# Shaping a minibinder for an HPt domain

The starting design is an 87-residue helical minibinder that rests its second and fourth helices against an HPt domain-containing protein.

Target: MAEDSTSREAFNPARLLDIFDGDTPAIRQVIDETITLMRDILAKLAVGTEAARPQCRALVHELKGLSGNVGADQLHALSQEIEARLRDPSRDFSSCGCAELDEPYSRFLAGVERYLASGVSL

Starting design: MEKILKKIEEILSSVSPEDKVYAFKKAVRKLKKSSKFSPKELMKKLIEVIDKIIKDSSDPGANLFFKQLKRQFENEEVREKIIKKLR

Co-folded model of the target and the binder:
């Protein structure tokens, strides 16, 4: 059994390893594609406004799905919270905290880098 | 085959969007262990189910992962052929 980053919440590869039967090329490819989509989503959220609230809610919903499947547990939890805030009509868009997503995203990227570096030593 | 695939669809309709890929993979594992169909025939049908899921676009955050599973199913026979020739 491989000892990996199961003690880390920013990125947990366990689900990917299970889904793809430990196929490292497949896992690397899906991680890379996930990061590309997450970057695009976060860029769109950064320029979001009250007028674009429905679009931002859809983007956060997509980010939640990506995060949950890729094992970005911190990003997933916050995405779920922000989606709920965006659904709450009593909250202004500015109070929903979309910019808060940047920190768990950065931690996810760092976790992925550590994971991929550990696998490359083979 | 249709009864088994309908059961997979039922399972997927009962889970959260973010768990569908994981639930699908678990169902595929059970099906591979118990199926009397050829692996090639089974993979072809599973690819059809994935295509339907992606076409419905109900879970955009999951589509990427279903697409990668589809690629694995499509490449399973090719990978086995290459390994045999090299070994």
């Amino acid at each position: 059994m491989a000892e990996d980053s199961t003690s880390r919440e920013a990125f947990n590869p366990a689900r990917l390893l299970d889904i793809f039967d430990g196929d490292t090329p497949a896992i690397r490819q899906v991680i890379d594609e996930t990061i590309t989509l997450m970057r695009d989503i976060l860029a769109k959220l950064a320029v979001g406004t009250e007028a674009a609230r429905p679009q931002c809610r859809a983007l956060v919903h997509e980010l939640k799905g990506l995060s949950g499947n890729v094992g970005a547990d911190q990003l997933h939890a916050l995405s779920q919270e922000i989606e709920a805030r965006l659904r709450d009509p009593s909250r202004d868009f500015s109070s929903c905290g979309c910019a808060e997503l940047d920190e768990p995203y950065s931690r996810f990227l760092a976790g992925v880098e550590r994971y991929l570096a550990s696998g490359v030593s083979l | 085959m249709e009864k088994i695939l309908k059961k997979i669809e039922e399972i997927l309709s009962s889970v959260s969007p973010e768990d569908k890929v994981y639930a699908f993979k678990k169902a595929v594992r059970k099906l591979k262990k118990s199926s009397k169909f050829s692996p090639k025939e089974l993979m072809k049908k599973l690819i059809e189910v994935i295509d339907k899921i992606i076409k419905d676009s109900s879970d955009p955050g999951a589509n990427l992962f279903f697409k990668q599973l589809k690629r694995q199913f499509e490449n399973e026979e090719v990978r086995e052929k290459i390994i045999k020739k090299l070994r």

Binder helix 2 meets target R15, D18, I19 and D21, largely through polar contacts. Helix 4 sets L64, F65 and L69 against a mostly hydrophobic patch around target I19, F20 and V30.

All structures and outcomes here are a model's predictions, plausible but not checked by experiment. Each candidate carries replacements in the binder and is compared with the parent, the best design so far. Only an improvement changes the parent.

## R to K at position 29, Q to Y at position 72

Binder R29 forms salt bridges with target D18 and D21, while Q72 hydrogen-bonds to target D23 and the F20 backbone. Can lysine and tyrosine take over?

Result: The candidate is predicted to bind more weakly. K29 bridges only to target D18, and Y72 trades the old hydrogen bonds for one to target D21. Either loss may matter.

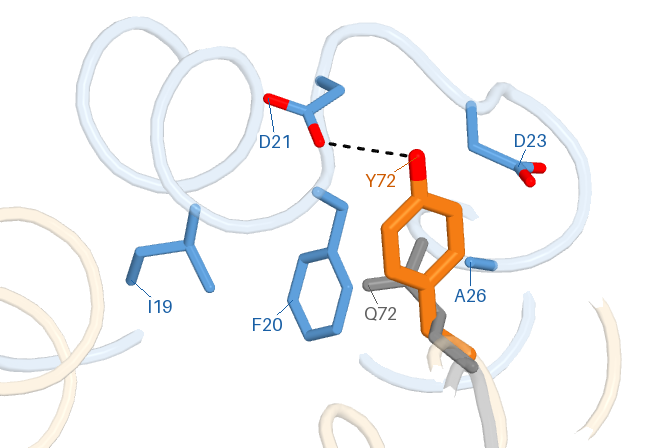
Q to Y at position 72, old side chain gray and new orange, with target F20, D21 and D23 in blue. Each close-up shows one of several predicted models, with close polar atoms joined by dashes; the text follows the consensus of the predictions, so the two can differ.

## E to N at position 18, Q to R at position 68

Binder E18 makes a backbone hydrogen bond with target R15, and Q68 lies against target F20 and A26. What does moving these charges do?

Result: The predicted effect is strongly negative. R68 gains a salt bridge to target E33, but N18 only grazes the target. The lost hydrogen bond may contribute.

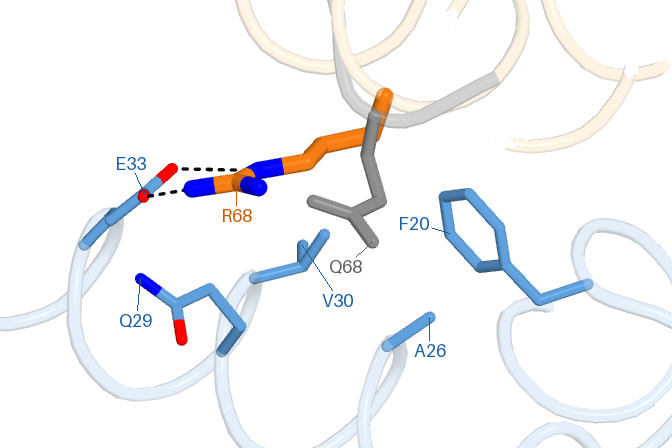
Q to R at position 68, with target F20, Q29, V30 and E33.

## E to Q at position 18, A to G at position 62, R to F at position 71

Binder E18 bonds to target R15, whereas A62 and R71 merely skim target N69 and Q29. How much do these positions matter?

Result: Predicted binding is much weaker. Q18 keeps the bond and G62 and F71 stay peripheral, but binder L64, L69 and Q72 lose contacts. Glycine may loosen their helix.

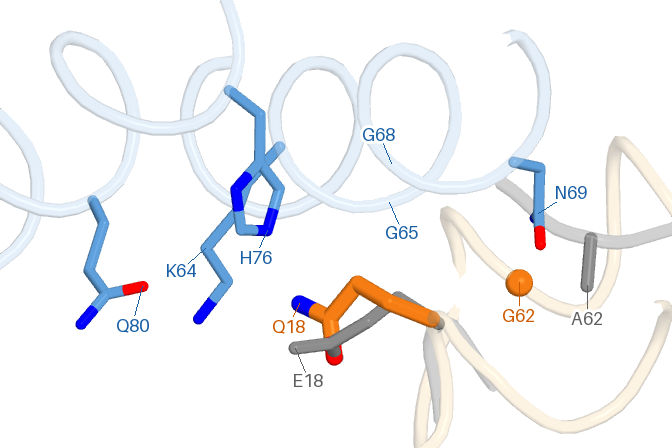
E to Q at position 18 and A to G at position 62, with target G68, N69 and H76.

## F to A at position 65, L to A at position 69

Binder F65 nestles among target L16, F20, V30, L66, N69 and V70, and L69 covers target I19 and F20. Will alanines do?

Result: The candidate is predicted to bind far more weakly, and the model cannot place it reliably. Together, the small side chains probably leave the hydrophobic patch unfilled.

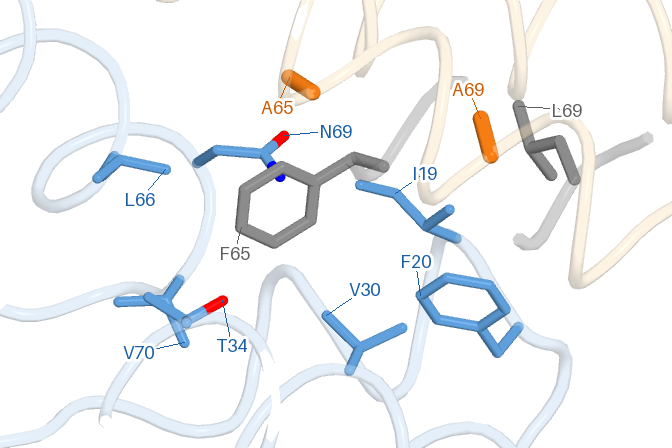
F to A at position 65 and L to A at position 69, with target I19, F20 and V30.

## Y to Q at position 22, A to V at position 62

Binder Y22 lies along target R15, D18 and I19 and hydrogen-bonds to D18; A62 is marginal. Does the ring matter?

Result: The predicted effect is neutral. Q22 hydrogen-bonds to target R15 and D18 and still touches I19, while V62 has no lasting contact. A long polar side chain apparently suffices at 22.

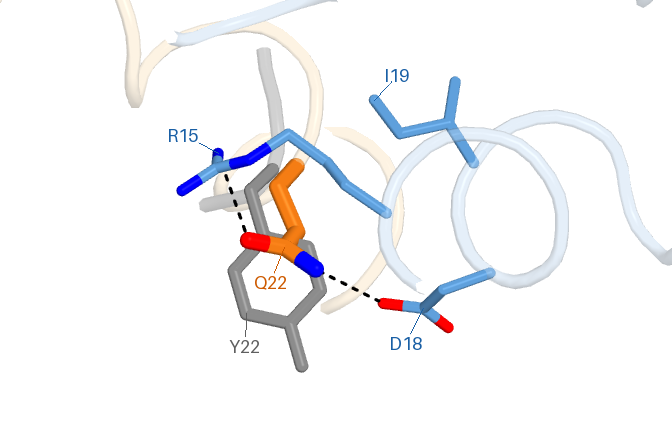
Y to Q at position 22, with target R15, D18 and I19.

## K to Q at position 26, P to R at position 60

Binder K26 has no consistent partner, and P60 rests against target E62. What changes at these edges?

Result: The candidate is predicted to bind more tightly and becomes the parent. Q26 hydrogen-bonds to target D18, while R60 forms a salt bridge with target E62 and leans on L37. Both plausibly help by pairing with acidic groups.

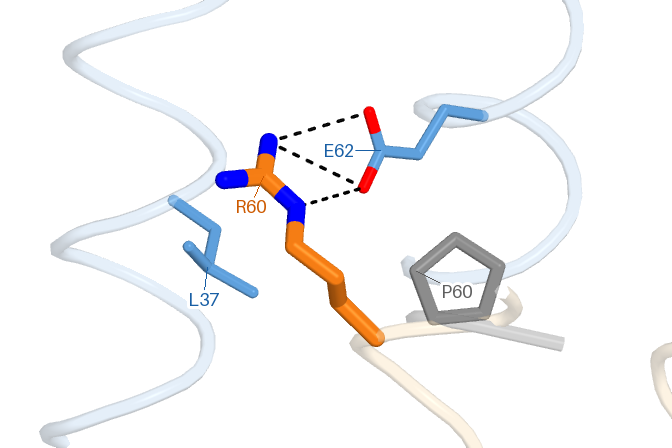
P to R at position 60, with target L37 and E62 and the old binder overlaid on the new pose.

## D to Q at position 19, Y to N at position 22, R to K at position 29

Binder D19 pairs with target R15, Y22 spans target R15, D18 and I19, and R29 bridges to target D18 and D21. Can related polar residues substitute?

Result: The predicted effect is strongly negative. None of the new residues holds a contact, suggesting that this face needs suitable reach and charge as well as polarity.

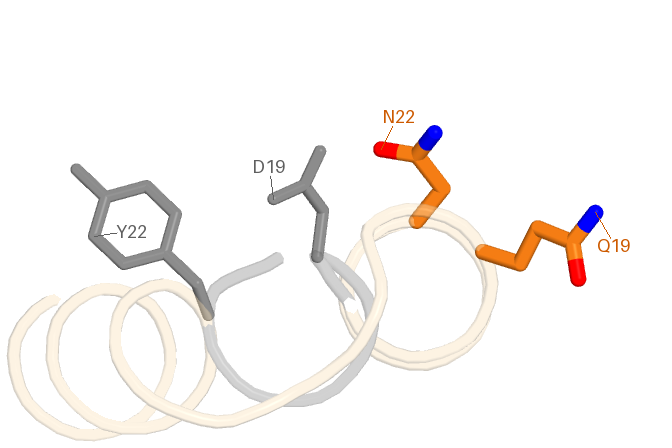
Y to N at position 22 and D to Q at position 19, with the old binder overlaid on the new pose and no target residue near enough to draw.

## V to F at position 21, Y to H at position 22, F to V at position 65

Binder V21 and Y22 both touch target I19, and F65 fills the hydrophobic patch. How does rearranging the rings play out?

Result: Much weaker binding is predicted. F21 and H22 lack stable contacts, V65 reaches only target I19 and F20, and neighboring bonds to target R15 disappear. Helix 2 may have been displaced.

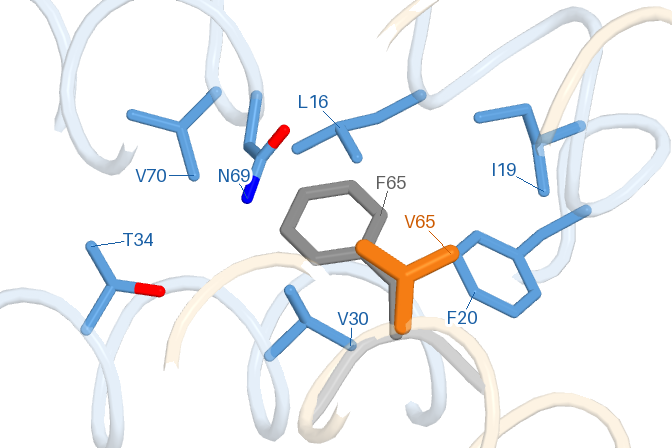
F to V at position 65, with target L16, I19, F20 and V30.

## Q to R at position 26, R to Q at position 60, Q to F at position 72

Binder Q26 bonds to target D18, R60 to target E62, and Q72 to target F20 and D23. Are these side chains interchangeable with others?

Result: The candidate is predicted to bind far more weakly. R26 and Q60 only brush their partners, and F72 touches target F20 and D23 without hydrogen bonding. The combined loss of polar bonds is the likely cause.

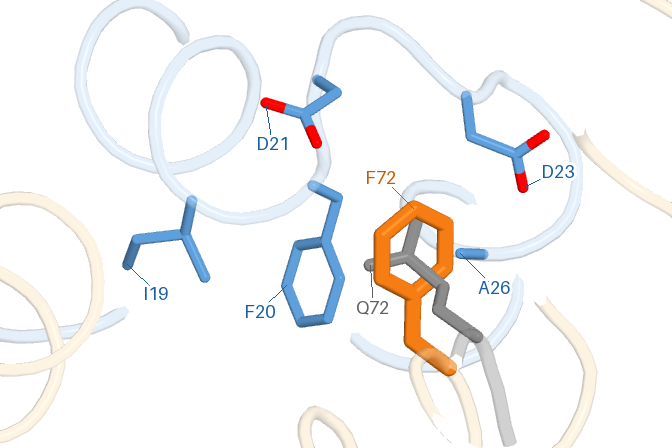
Q to F at position 72, with target F20, D21 and D23.

## P to R at position 17, E to F at position 18, L to G at position 64

Binder P17 has no regular contact, E18 bonds to target R15 and H76, and L64 lies against target E33. How does the interface respond?

Result: The predicted effect is strongly negative, and no reliable binding arrangement emerges, so contacts cannot explain it. Glycine may both remove packing and destabilize helix 4.

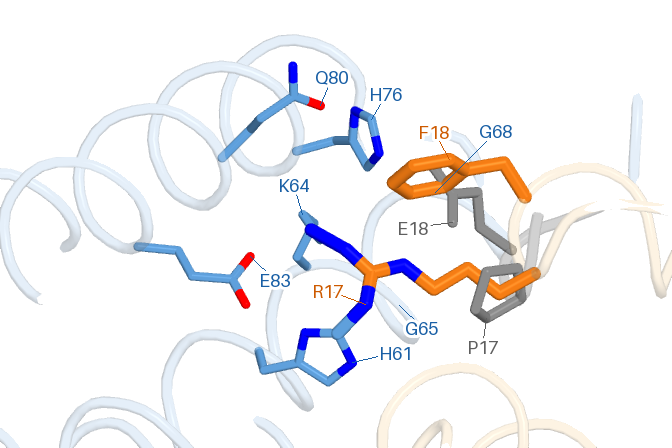
E to F at position 18 and P to R at position 17, with target K64, G68 and H76.

## V to A at position 21, K to L at position 32, L to I at position 64

Binder V21 touches target I19, K32 has no partner, and L64 meets target E33. What does reshaping these side chains do?

Result: Tighter binding is predicted, and this candidate becomes the parent. I64 contacts target V30, E33 and L37, and binder R71 gains a salt bridge to E33. A21 only grazes target I19 and L32 stays unengaged. Isoleucine's branched shape may fit better, though its effect is not isolated.

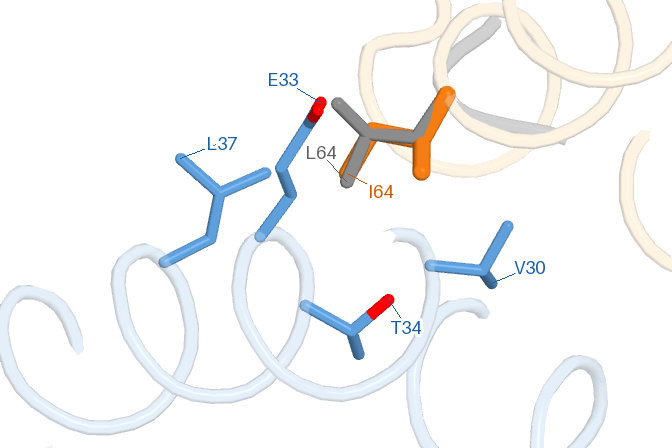
L to I at position 64, with target V30, E33, T34 and L37.

## K to Y at position 7, A to M at position 62, F to V at position 65

Binder K7 is off the interface, A62 skims target N69, and F65 spans the hydrophobic patch. Can valine serve in this setting?

Result: Predicted binding is essentially unchanged. V65 retains only target F20 and N69, M62 remains marginal, and Y7 touches nothing on the target. This suggests that the earlier setback with V65 involved its companion replacements or the different parent.

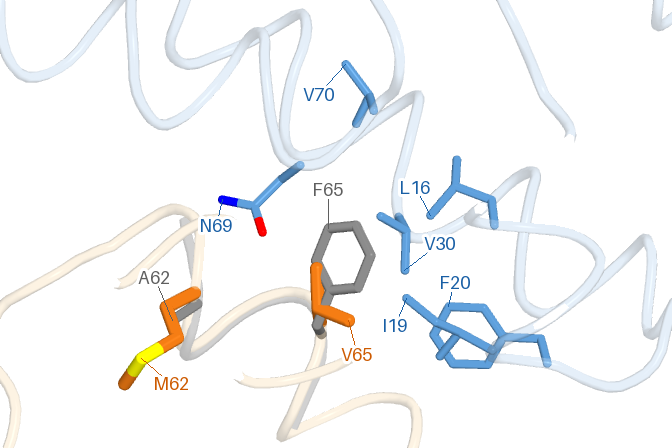
F to V at position 65 and A to M at position 62, with target F20, V30 and N69.

## E to L at position 18, D to A at position 19, R to K at position 60

Binder E18 and D19 engage target R15, and R60 meets target L37 and E62. What follows from removing the acids and shortening the base?

Result: The candidate is predicted to bind more weakly. L18 touches target G68, A19 loses contact, and K60 keeps only target L37. The missing salt bridges to target R15 and E62 are a likely reason.

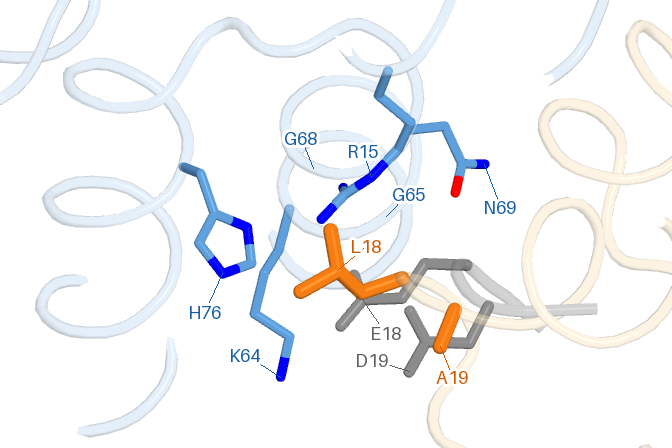
E to L at position 18 and D to A at position 19, with target R15 and G68.

## L to Q at position 5, I to V at position 53, V to I at position 78

Binder L5 and I53 lie away from the target, and V78 just brushes target D23. Do outlying positions count?

Result: The predicted effect is negligible. Q5, V53 and I78 are equally uninvolved, which probably explains the tolerance.

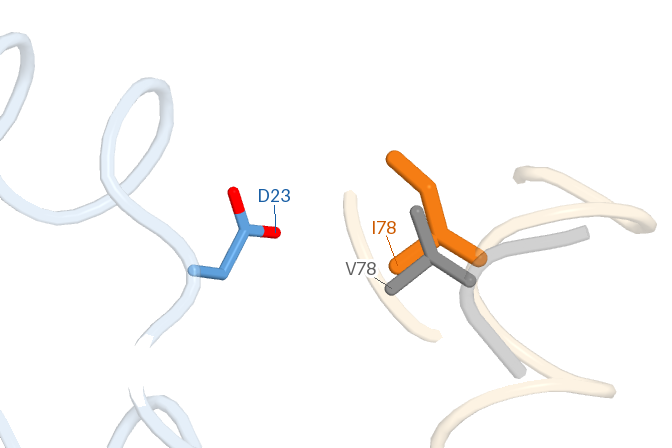
V to I at position 78, with target D23.

## A to F at position 21, R to L at position 29, L to A at position 69

Binder A21 grazes target I19, R29 bridges to target D18 and D21, and L69 covers target I19 and F20. What does redistributing hydrophobic bulk achieve?

Result: The predicted effect is strongly negative. F21 reaches target I19, but L29 and A69 lose contact. Leucine cannot pair with acids, and alanine is probably too short to cover the patch.

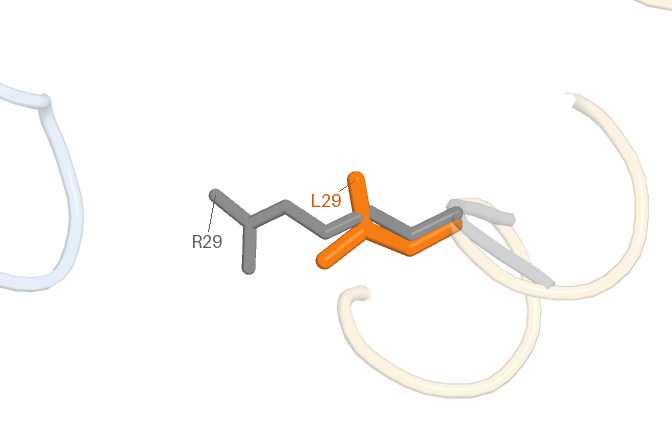
R to L at position 29, with the old binder overlaid on the new pose and no target residue near enough to draw.

## A to M at position 62, F to V at position 65

Binder A62 skims target N69, and F65 sits in the hydrophobic patch. How does this pair fare with K7 left intact?

Result: The candidate is predicted to bind about as tightly as the parent. M62 is again marginal, and V65 touches target F20 and N69. Position 7 appears unimportant, and the contacts do not explain why losing the ring costs so little.

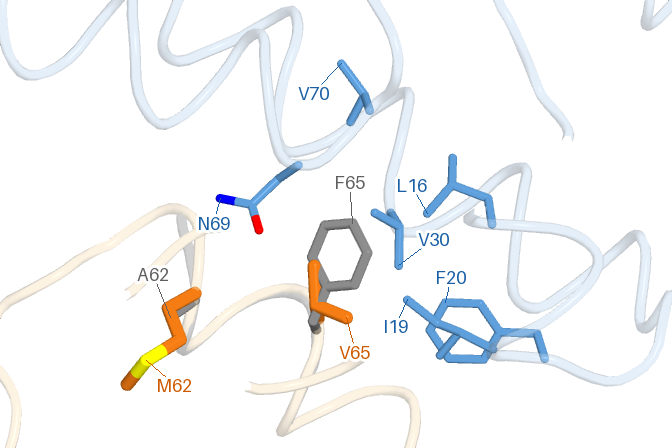
F to V at position 65 and A to M at position 62, with target I19, F20 and N69.

## The resulting design

The best design carries V to A at position 21, K to Q at position 26, K to L at position 32, P to R at position 60 and L to I at position 64. It is predicted to bind far more tightly than the start, with a confidently modelled interface.

Final design: MEKILKKIEEILSSVSPEDKAYAFKQAVRKLLKSSKFSPKELMKKLIEVIDKIIKDSSDRGANIFFKQLKRQFENEEVREKIIKKLR

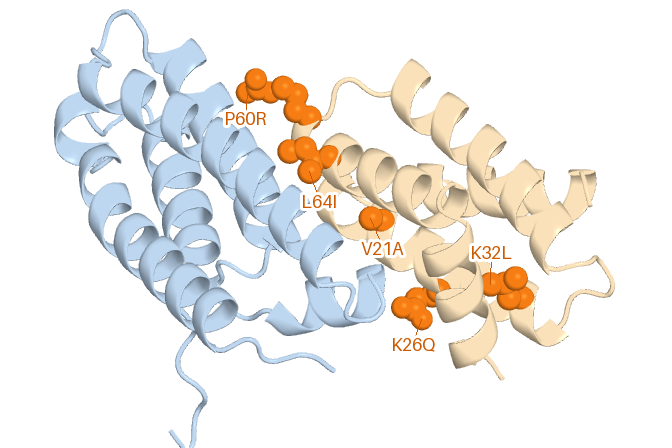
The final complex, target pale blue and binder pale orange, with side chains that differ from the start as orange spheres.

## What this target wants

The predictions favor hydrophobic side chains at binder positions 64, 65 and 69, covering target I19, F20, V30 and L37. Isoleucine suits 64 and leucine 69. Phenylalanine contacts the patch broadly from 65, although valine is tolerated alongside M62.

Around this center they favor matched polar partners: binder E18 and D19 for target R15, K25 and R29 for target D21, Q26 and R29 for target D18, R60 for target E62, K67 and R71 for target E33, and Q72 for target D23 and the F20 backbone. Binder position 22 accepts tyrosine or glutamine.

They argue against replacing E18, D19, R29 or R60, and against phenylalanine at 21, arginine at 68, alanine at 69, aromatics at 72 and glycine in helix 4. Each of these came with other replacements, so its individual cost remains uncertain.